# Side-chain substitutions in a nanobody designed against RecX

The starting design is a 112-residue nanobody (VHH) modelled against a largely helical surface of the regulatory protein RecX from Ignavibacteriota. All structures and effects on binding described here come from computation, not from experiment.

Target sequence: MQRITAIEPQKRKGRYNVFLDEEFAFGADKETIFHFGLRKNDELSDEKINEIRDYDEFNLGKKTAFSFLGYKPRTEKELIKKLKEKKISVKNIEKTLKVLKDLKYLDDGQYAKMYLEEKLSRKPAGKRLISMKLAEKGIKKEVIENVMASQYSEEKEKKKAKELLIKYLKKVRAKSDLDKKQKCYRFLLSRGFDYEIVKSVCSIESTD

Starting design: EVQLVESGGGLVQAGGSLRLSCVASGITAPLVDVAWYRQPPGNERDWVATIENDFIAPADSVKGRFTVSRDNAKNTLYLQMNSLEPEDTATYYCWDRTRYIWGQGTLVTVSS

The two are predicted to dock like this:
């Protein structure tokens, strides 16, 4: 049993230093202090101290997550990385993720949809490249494929490939018609278009 | 659990050659839809070459110098890199386009 000898505000508003037996023991936010009714001279078991720390850590996890997501859209992988940097336990990370998913503030499907829309408006690319970049962000294959099926039809992909090819043709240098066709193939492949899209679009490019 | 493992990277002088391998660890179906990428220091990953079943295409920057092949008996993809230049210095990755898996990468350093 250790006794609370002081509860002192930190310089940062809303956080307090809790002292046990005249030594610093842990920090806690105002919500944690209120929830447990912590006061000077309260006696705390080791079990109770751990319970208070765990609750405060969960509150820190939630505050960190809301702040992180309020700045811009984030993936689940990015949030987990941020919470790990704040040294939040695996248990409290899982609890935090559940809260945010229940509130619809964390949604990798919605992230993927917004990412696709931005890419197609600013720097169009094929389904393969965009899918690869979404996978790098930690979005599961199933989620990526659902977004692509609903938002990036084969017809739309062909249109984007044609638009890019037209621009490329204005500046491509080639030794022959065969060389030109091969360069067009490799260009569209580098932009992440599927082989069948590339084959279809490059067959048409030879006619003005 | 399937993991892609690249190997064969190292330090080589300009004009030299290296052969990189990409193999799925564990028991897996053949690697039929894979791309090679490279990440130069401080830059994004750049496409190097694609293999899709029997279709193979290198990027323009490595055409004629890099060759992609597959050994079905070993379930292994190779990237043969010839006439290496300092700008080829990068970490090289294989990307499984069916399973959405990156390998861990193998570092290639080309000194002048």
């Amino acid at each position: 049993m250790q006794r609370i000898t002081a509860i002192e505000p930190q310089k940062r508003k809303g956080r307090y230093n809790v002292f046990l037996d005249e030594e610093f023991a842990f920090g806690a936010d105002k919500e944690t202090i209120f929830h447990f009714g912590l006061r000077k001279n309260d006696e705390l078991s080791d079990e109770k101290i751990n319970e208070i720390r765990d609750y405060d850590e969960f509150n820190l996890g939630k505050k960190t997550a809301f702040s992180f997501l309020g700045y811009k859209p984030r993936t689940e992988k990015e949030l987990i990385k941020k919470l790990k940097e704040k040294k939040i336990s695996v248990k409290n990370i899982e609890k935090t993720l559940k809260v945010l998913k229940d509130l619809k503030y964390l949604d990798d499907g919605q992230y993927a949809k917004m990412y696709l829309e931005e890419k197609l408006s600013r720097k169009p690319a094929g389904k393969r490249l965009i899918s690869m970049k979404l996978a790098e962000k930690g979005i599961k294959k199933e989620v990526i494929e659902n977004v692509m099926a609903s938002q990036y039809s084969e017809e739309k992909e062909k249109k984007k490939a044609k638009e890019l090819l037209i621009k490329y043709l204005k500046k491509v240098r080639a030794k022959s018609d065969l060389d030109k066709k091969q360069k067009c193939y490799r260009f569209l492949l580098s932009r992440g278009f599927d082989y069948e899209i590339v084959k279809s679009v490059c067959s048409i490019e030879s006619t003005d | 659990e399937v993991q892609l493992v690249e190997s064969g990277g190292g330090l080589v002088q300009a004009g030299g050659s290296l052969r990189l391998s990409c193999v799925a660890s564990g028991i897996t179906a053949p690697l039929v839809d894979v791309a090679w990428y490279r990440q130069p220091p401080g830059n994004e990953r750049d496409w190097v070459a694609t293999i899709e079943n029997d279709f193979i295409a290198p990027a323009d920057s490595v055409k004629g110098r890099f060759t992609v092949s597959r050994d079905n008996a070993k379930n292994t993809l190779y990237l043969q890199m010839n006439s290496l230049e300092p700008e080829d210095t990068a970490t090289y990755y294989c990307w499984d386009r069916t399973r959405y898996i990156w390998g861990q990468g193998t570092l290639v350093t080309v000194s002048s």

Numbering runs sequentially along each chain and follows no antibody scheme. The nanobody engages RecX with its framework as well as its complementarity-determining regions (CDRs). Binder Tyr37, Trp95 and Trp102 gather around target Met132, while framework Glu44 and Arg45 form salt bridges with target Lys133 and Glu136, respectively. Asp33 in CDR1 pairs with target Arg128, and CDR3 extends to target Lys141 and Ile144. Framework Trp47 and Asp60, together with CDR2, cover a second patch that includes target Arg186, Leu189 and Tyr195.

Each step modifies the baseline, meaning the best design up to that point.

## 1. R97H

The CDR3 substitution R97H is predicted to strengthen binding. Binder Arg97 lies against target Arg128, bringing positive charges together. Histidine keeps the contact but is mostly uncharged, which probably relieves the repulsion. Binder Trp102 also gains a hydrogen bond to the backbone of target Met132. His97 enters the baseline.

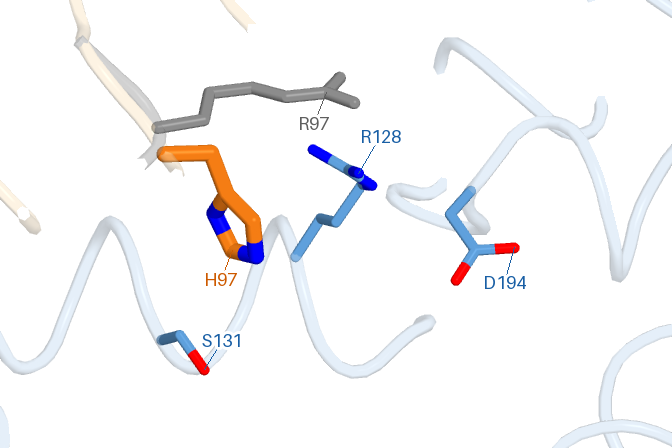
R97H with target Arg128, Ser131 and Asp194, showing the old side chain in gray, the new one in orange and target residues in blue. Dashes in these pictures mark polar contacts in a single prediction; only those that persist from model to model count as bonds in the text.

## 2. F55I+W95Y+Y100E

With F55I+W95Y+Y100E, predicted binding is much weaker, and the baseline stands. Before the change, binder Phe55 rests on target Leu189 and Tyr195, Trp95 on target Met132 and Ala135, and Tyr100 on target Ser131, Lys141 and Ile144. The variant cannot be placed reliably, so its contacts are unknown. Loss of aromatic surface is a plausible cause, but no single substitution can be blamed.

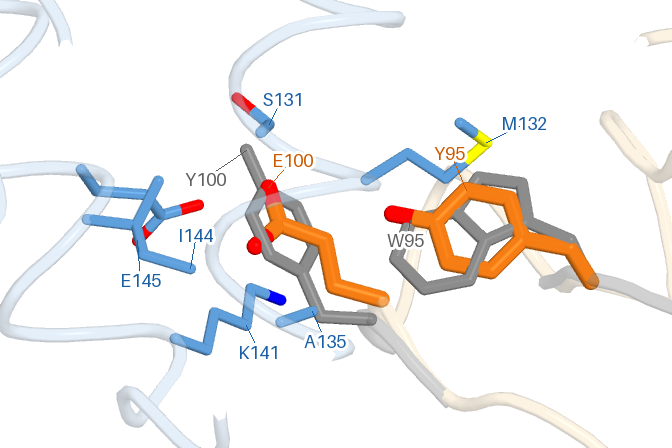
Y100E and W95Y laid onto the baseline pose, with target Ser131, Met132, Ala135, Lys141, Ile144 and Glu145.

## 3. A57M

A57M, in CDR2, comes out ahead in the prediction and is carried forward. Binder Ala57 only grazes target Leu189, whereas methionine reaches target Tyr185, Arg186 and Leu189. The longer, flexible nonpolar side chain appears to fill space that alanine leaves open.

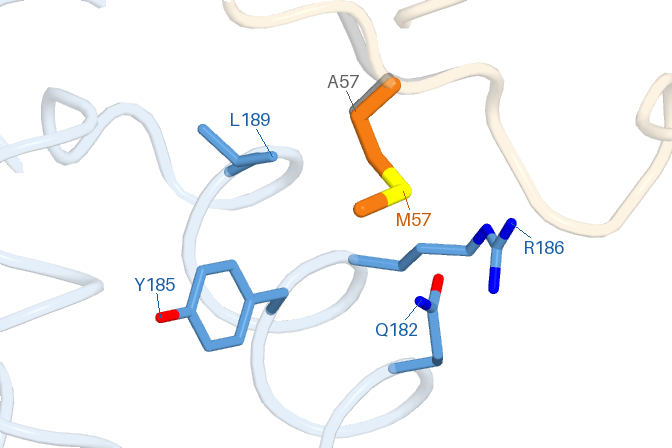
A57M with target Gln182, Tyr185, Arg186 and Leu189.

## 4. E52Y+R99G+Y100F

The E52Y+R99G+Y100F variant is predicted to bind more tightly and becomes the baseline. In the preceding model, Glu52 of CDR2 forms a salt bridge with target Arg128 and lies against target Tyr195, hydrogen bonding to its backbone, but it also sits near the negative target Asp194. Tyr52 gives up those polar interactions, stays against Tyr195 and hydrogen bonds to target Glu196.

In CDR3, position 99 remains at the fringe of target Lys141, and Phe100 retains the tyrosine's contacts with target Ser131, Lys141, Ile144 and Glu145. Relief of charge repulsion may contribute, although this step cannot apportion the gain.

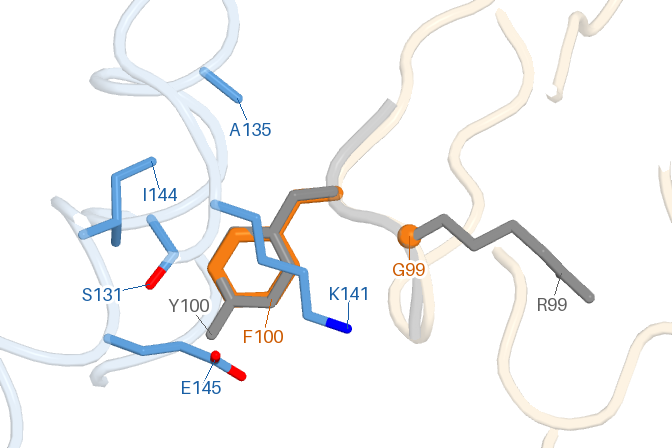
Y100F and R99G with target Ser131, Ala135, Lys141, Ile144 and Glu145.

## 5. D33N

D33N is predicted to weaken binding sharply and is not kept. The salt bridge from binder Asp33 to target Arg128 becomes a hydrogen bond. Because asparagine is nearly the same size as aspartate, the result points to the negative charge as the important feature.

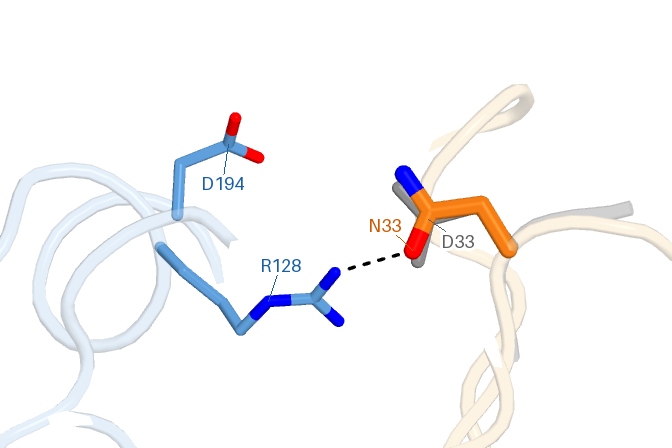
D33N with target Arg128 and Asp194.

## 6. Y52R

Y52R comes out far behind in the prediction, so Tyr52 stays. Arginine still meets target Tyr195 but loses the hydrogen bond to target Glu196, while binder His97 gains one to target Arg128. The contacts alone do not explain so large a drop. One possibility is that a positive charge is poorly tolerated here, since the earlier glutamate could reach Arg128.

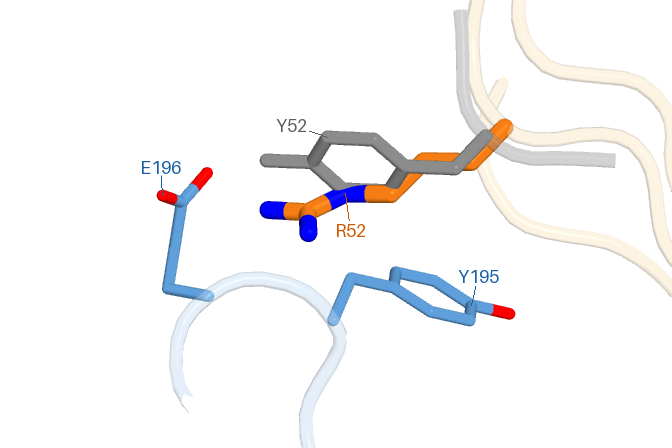
Y52R with target Tyr195 and Glu196.

## 7. D33I

Predicted binding is far weaker with D33I, and the baseline keeps Asp33. No dependable model of the complex emerges. Isoleucine can offer target Arg128 neither a charge nor a side-chain hydrogen bond, so the outcome agrees with the reading of step 5.

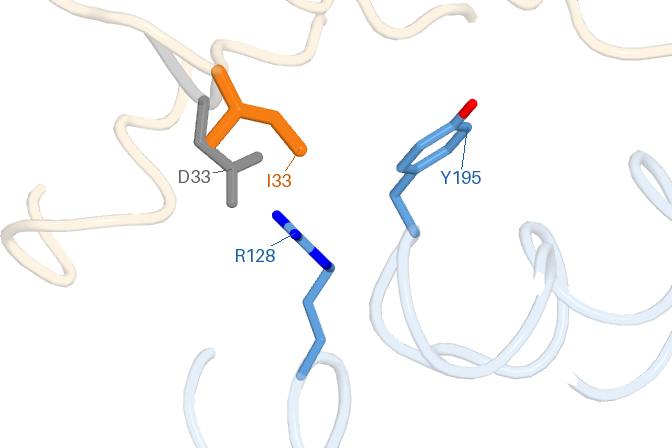
D33I laid onto the baseline pose, with target Arg128 and Tyr195.

## 8. F100H

The F100H variant is predicted to bind more weakly and is set aside. Histidine still touches target Lys141 and Ile144 but no longer Ser131 or Glu145, suggesting that a smaller, more polar ring covers this patch less well.

CDR2 contacts also change: binder Tyr52 loses its hydrogen bond, and Phe55 loses contact with target Tyr185 and Tyr195. Binder Thr50 now meets Tyr195 and binder His97 hydrogen bonds to target Arg128, apparently without compensating.

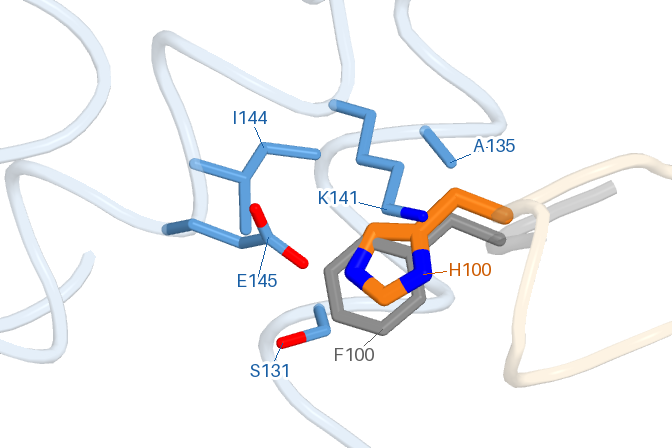
F100H with target Ser131, Ala135, Lys141, Ile144 and Glu145.

## 9. G99R

G99R leaves predicted binding about the same, and Gly99 is retained. Either residue only brushes target Lys141. Since this reverses one part of step 4, the gain there probably comes from E52Y, Y100F or both.

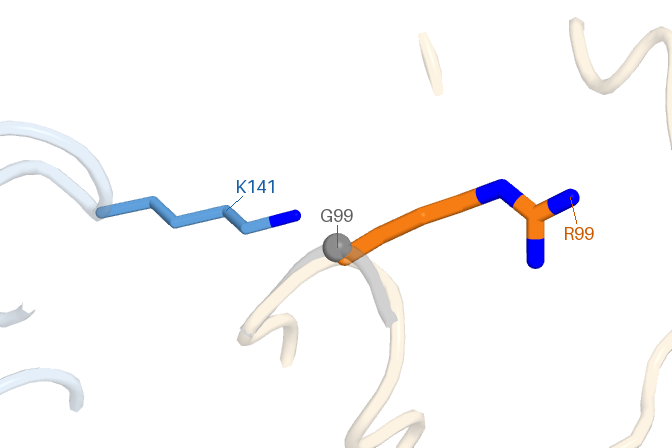
G99R with target Lys141.

## 10. F100R

F100R is predicted to weaken binding greatly, leaving the baseline unchanged. Arginine forms a salt bridge with target Glu145 and remains against Lys141, but abandons target Ser131 and Ile144. As in step 8, binder Thr50 and His97 gain contacts, while binder Tyr52 loses its hydrogen bond and Phe55 parts from target Tyr195. The new charge pair seems a poor exchange for the ring's nonpolar coverage.

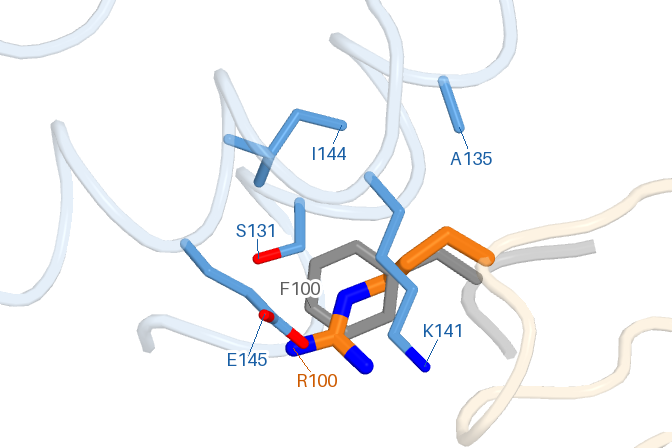
F100R with target Ser131, Ala135, Lys141, Ile144 and Glu145.

## 11. T50V+Y52P+H97Y

T50V+Y52P+H97Y comes out behind in the prediction and is not adopted. Binder Val50 sits more fully against target Leu189 than threonine does, and Tyr97 keeps the contact with target Arg128. Binder Pro52 touches target Tyr195 without bonding to Glu196, and binder Phe55 loses contact with Leu189. Proline may distort CDR2, but the substitutions' effects cannot be separated.

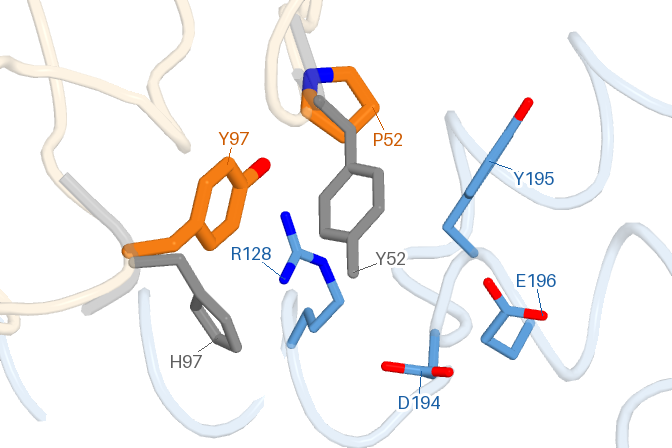
Y52P and H97Y with target Arg128, Asp194, Tyr195 and Glu196.

## 12. F100N

With F100N, predicted binding is much weaker, so Phe100 remains. The variant's position on RecX is too uncertain to assign contacts. A small polar amide presumably cannot replace the ring against target Ile144 and the hydrocarbon portion of Lys141.

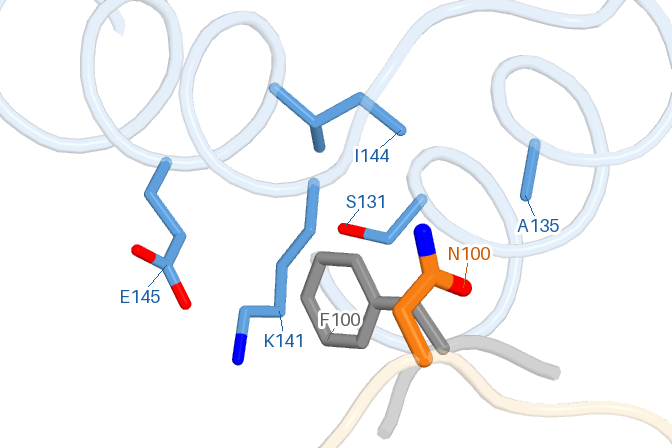
F100N with target Ser131, Ala135, Lys141, Ile144 and Glu145.

## 13. A59Q

A59Q, in CDR2, comes out roughly level in the prediction and is not carried forward. Like alanine, glutamine makes only marginal contact with target Arg186. Binder Thr50 settles against target Leu189, with no evident benefit.

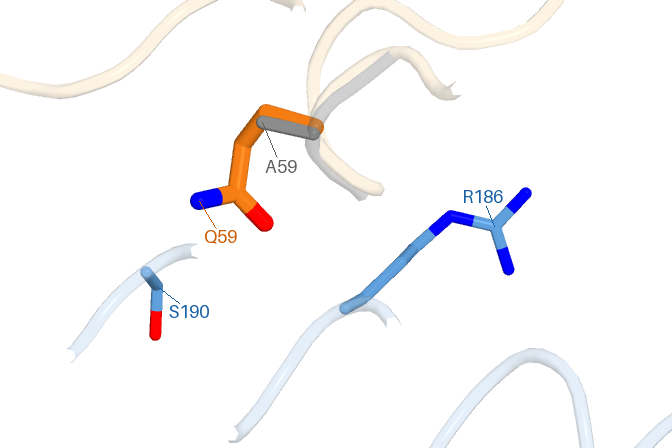
A59Q with target Arg186 and Ser190.

## 14. Y52H

The Y52H variant is predicted to bind about as tightly as the baseline, which keeps Tyr52. Histidine preserves the contact with target Tyr195 but not the hydrogen bond to Glu196, and binder Thr50 gains contact with target Leu189. An aromatic ring therefore seems to matter more than that bond, whose loss is unlikely to explain step 6 by itself.

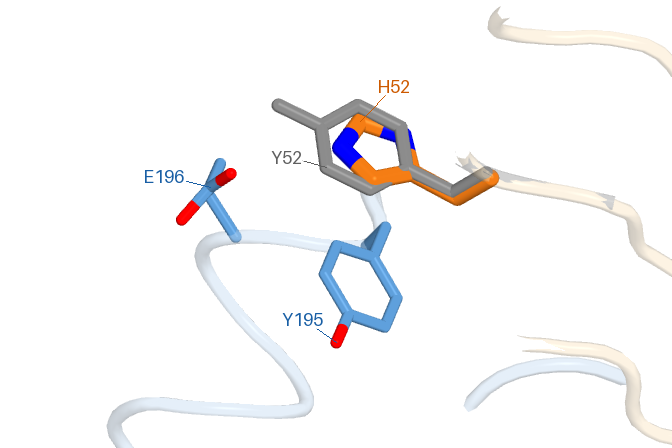
Y52H with target Tyr195 and Glu196.

## 15. T98S

Predicted binding is essentially unchanged by T98S, and Thr98 stays. This CDR3 residue hydrogen bonds to target Lys141 through its backbone, an interaction that serine preserves.

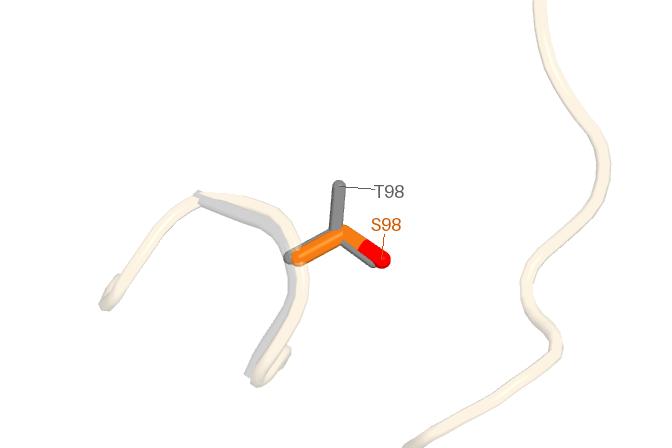
T98S, with no target residue near enough to be drawn.

## The final design and what the predictions favor

The best design is the baseline from step 4, R97H+A57M+E52Y+R99G+Y100F. Its predicted binding is far stronger than that of the starting design, and its interface is modelled with confidence.

Final design: EVQLVESGGGLVQAGGSLRLSCVASGITAPLVDVAWYRQPPGNERDWVATIYNDFIMPADSVKGRFTVSRDNAKNTLYLQMNSLEPEDTATYYCWDHTGFIWGQGTLVTVSS

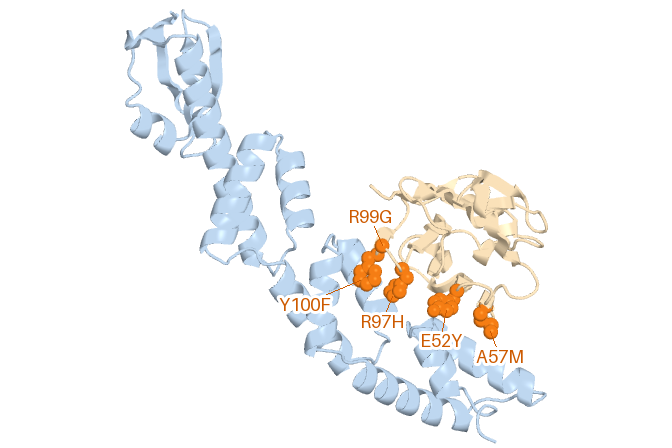
The whole final complex, with the target in pale blue, the binder in pale orange and side chains that differ from the start as orange spheres.

Around target Arg128, the predictions favor a negative charge at binder position 33 and histidine over arginine at 97. They favor phenylalanine at binder position 100, against target Lys141 and Ile144, although its advantage over tyrosine is not isolated. In CDR2, they favor methionine at 57, reaching target Arg186 and Leu189, and tyrosine or histidine at 52, against target Tyr195.

Binder Tyr37, Trp47, Phe55, Trp95 and Trp102 supply further aromatic contact, and Glu44, Arg45 and Asp60 supply salt bridges, though none is varied alone. Binder positions 59, 98 and 99 tolerate the substitutions tried. The changes to avoid, by these predictions, are neutralizing Asp33, placing arginine at 52, and replacing Phe100 with a smaller polar or a charged side chain, even one that gains a salt bridge.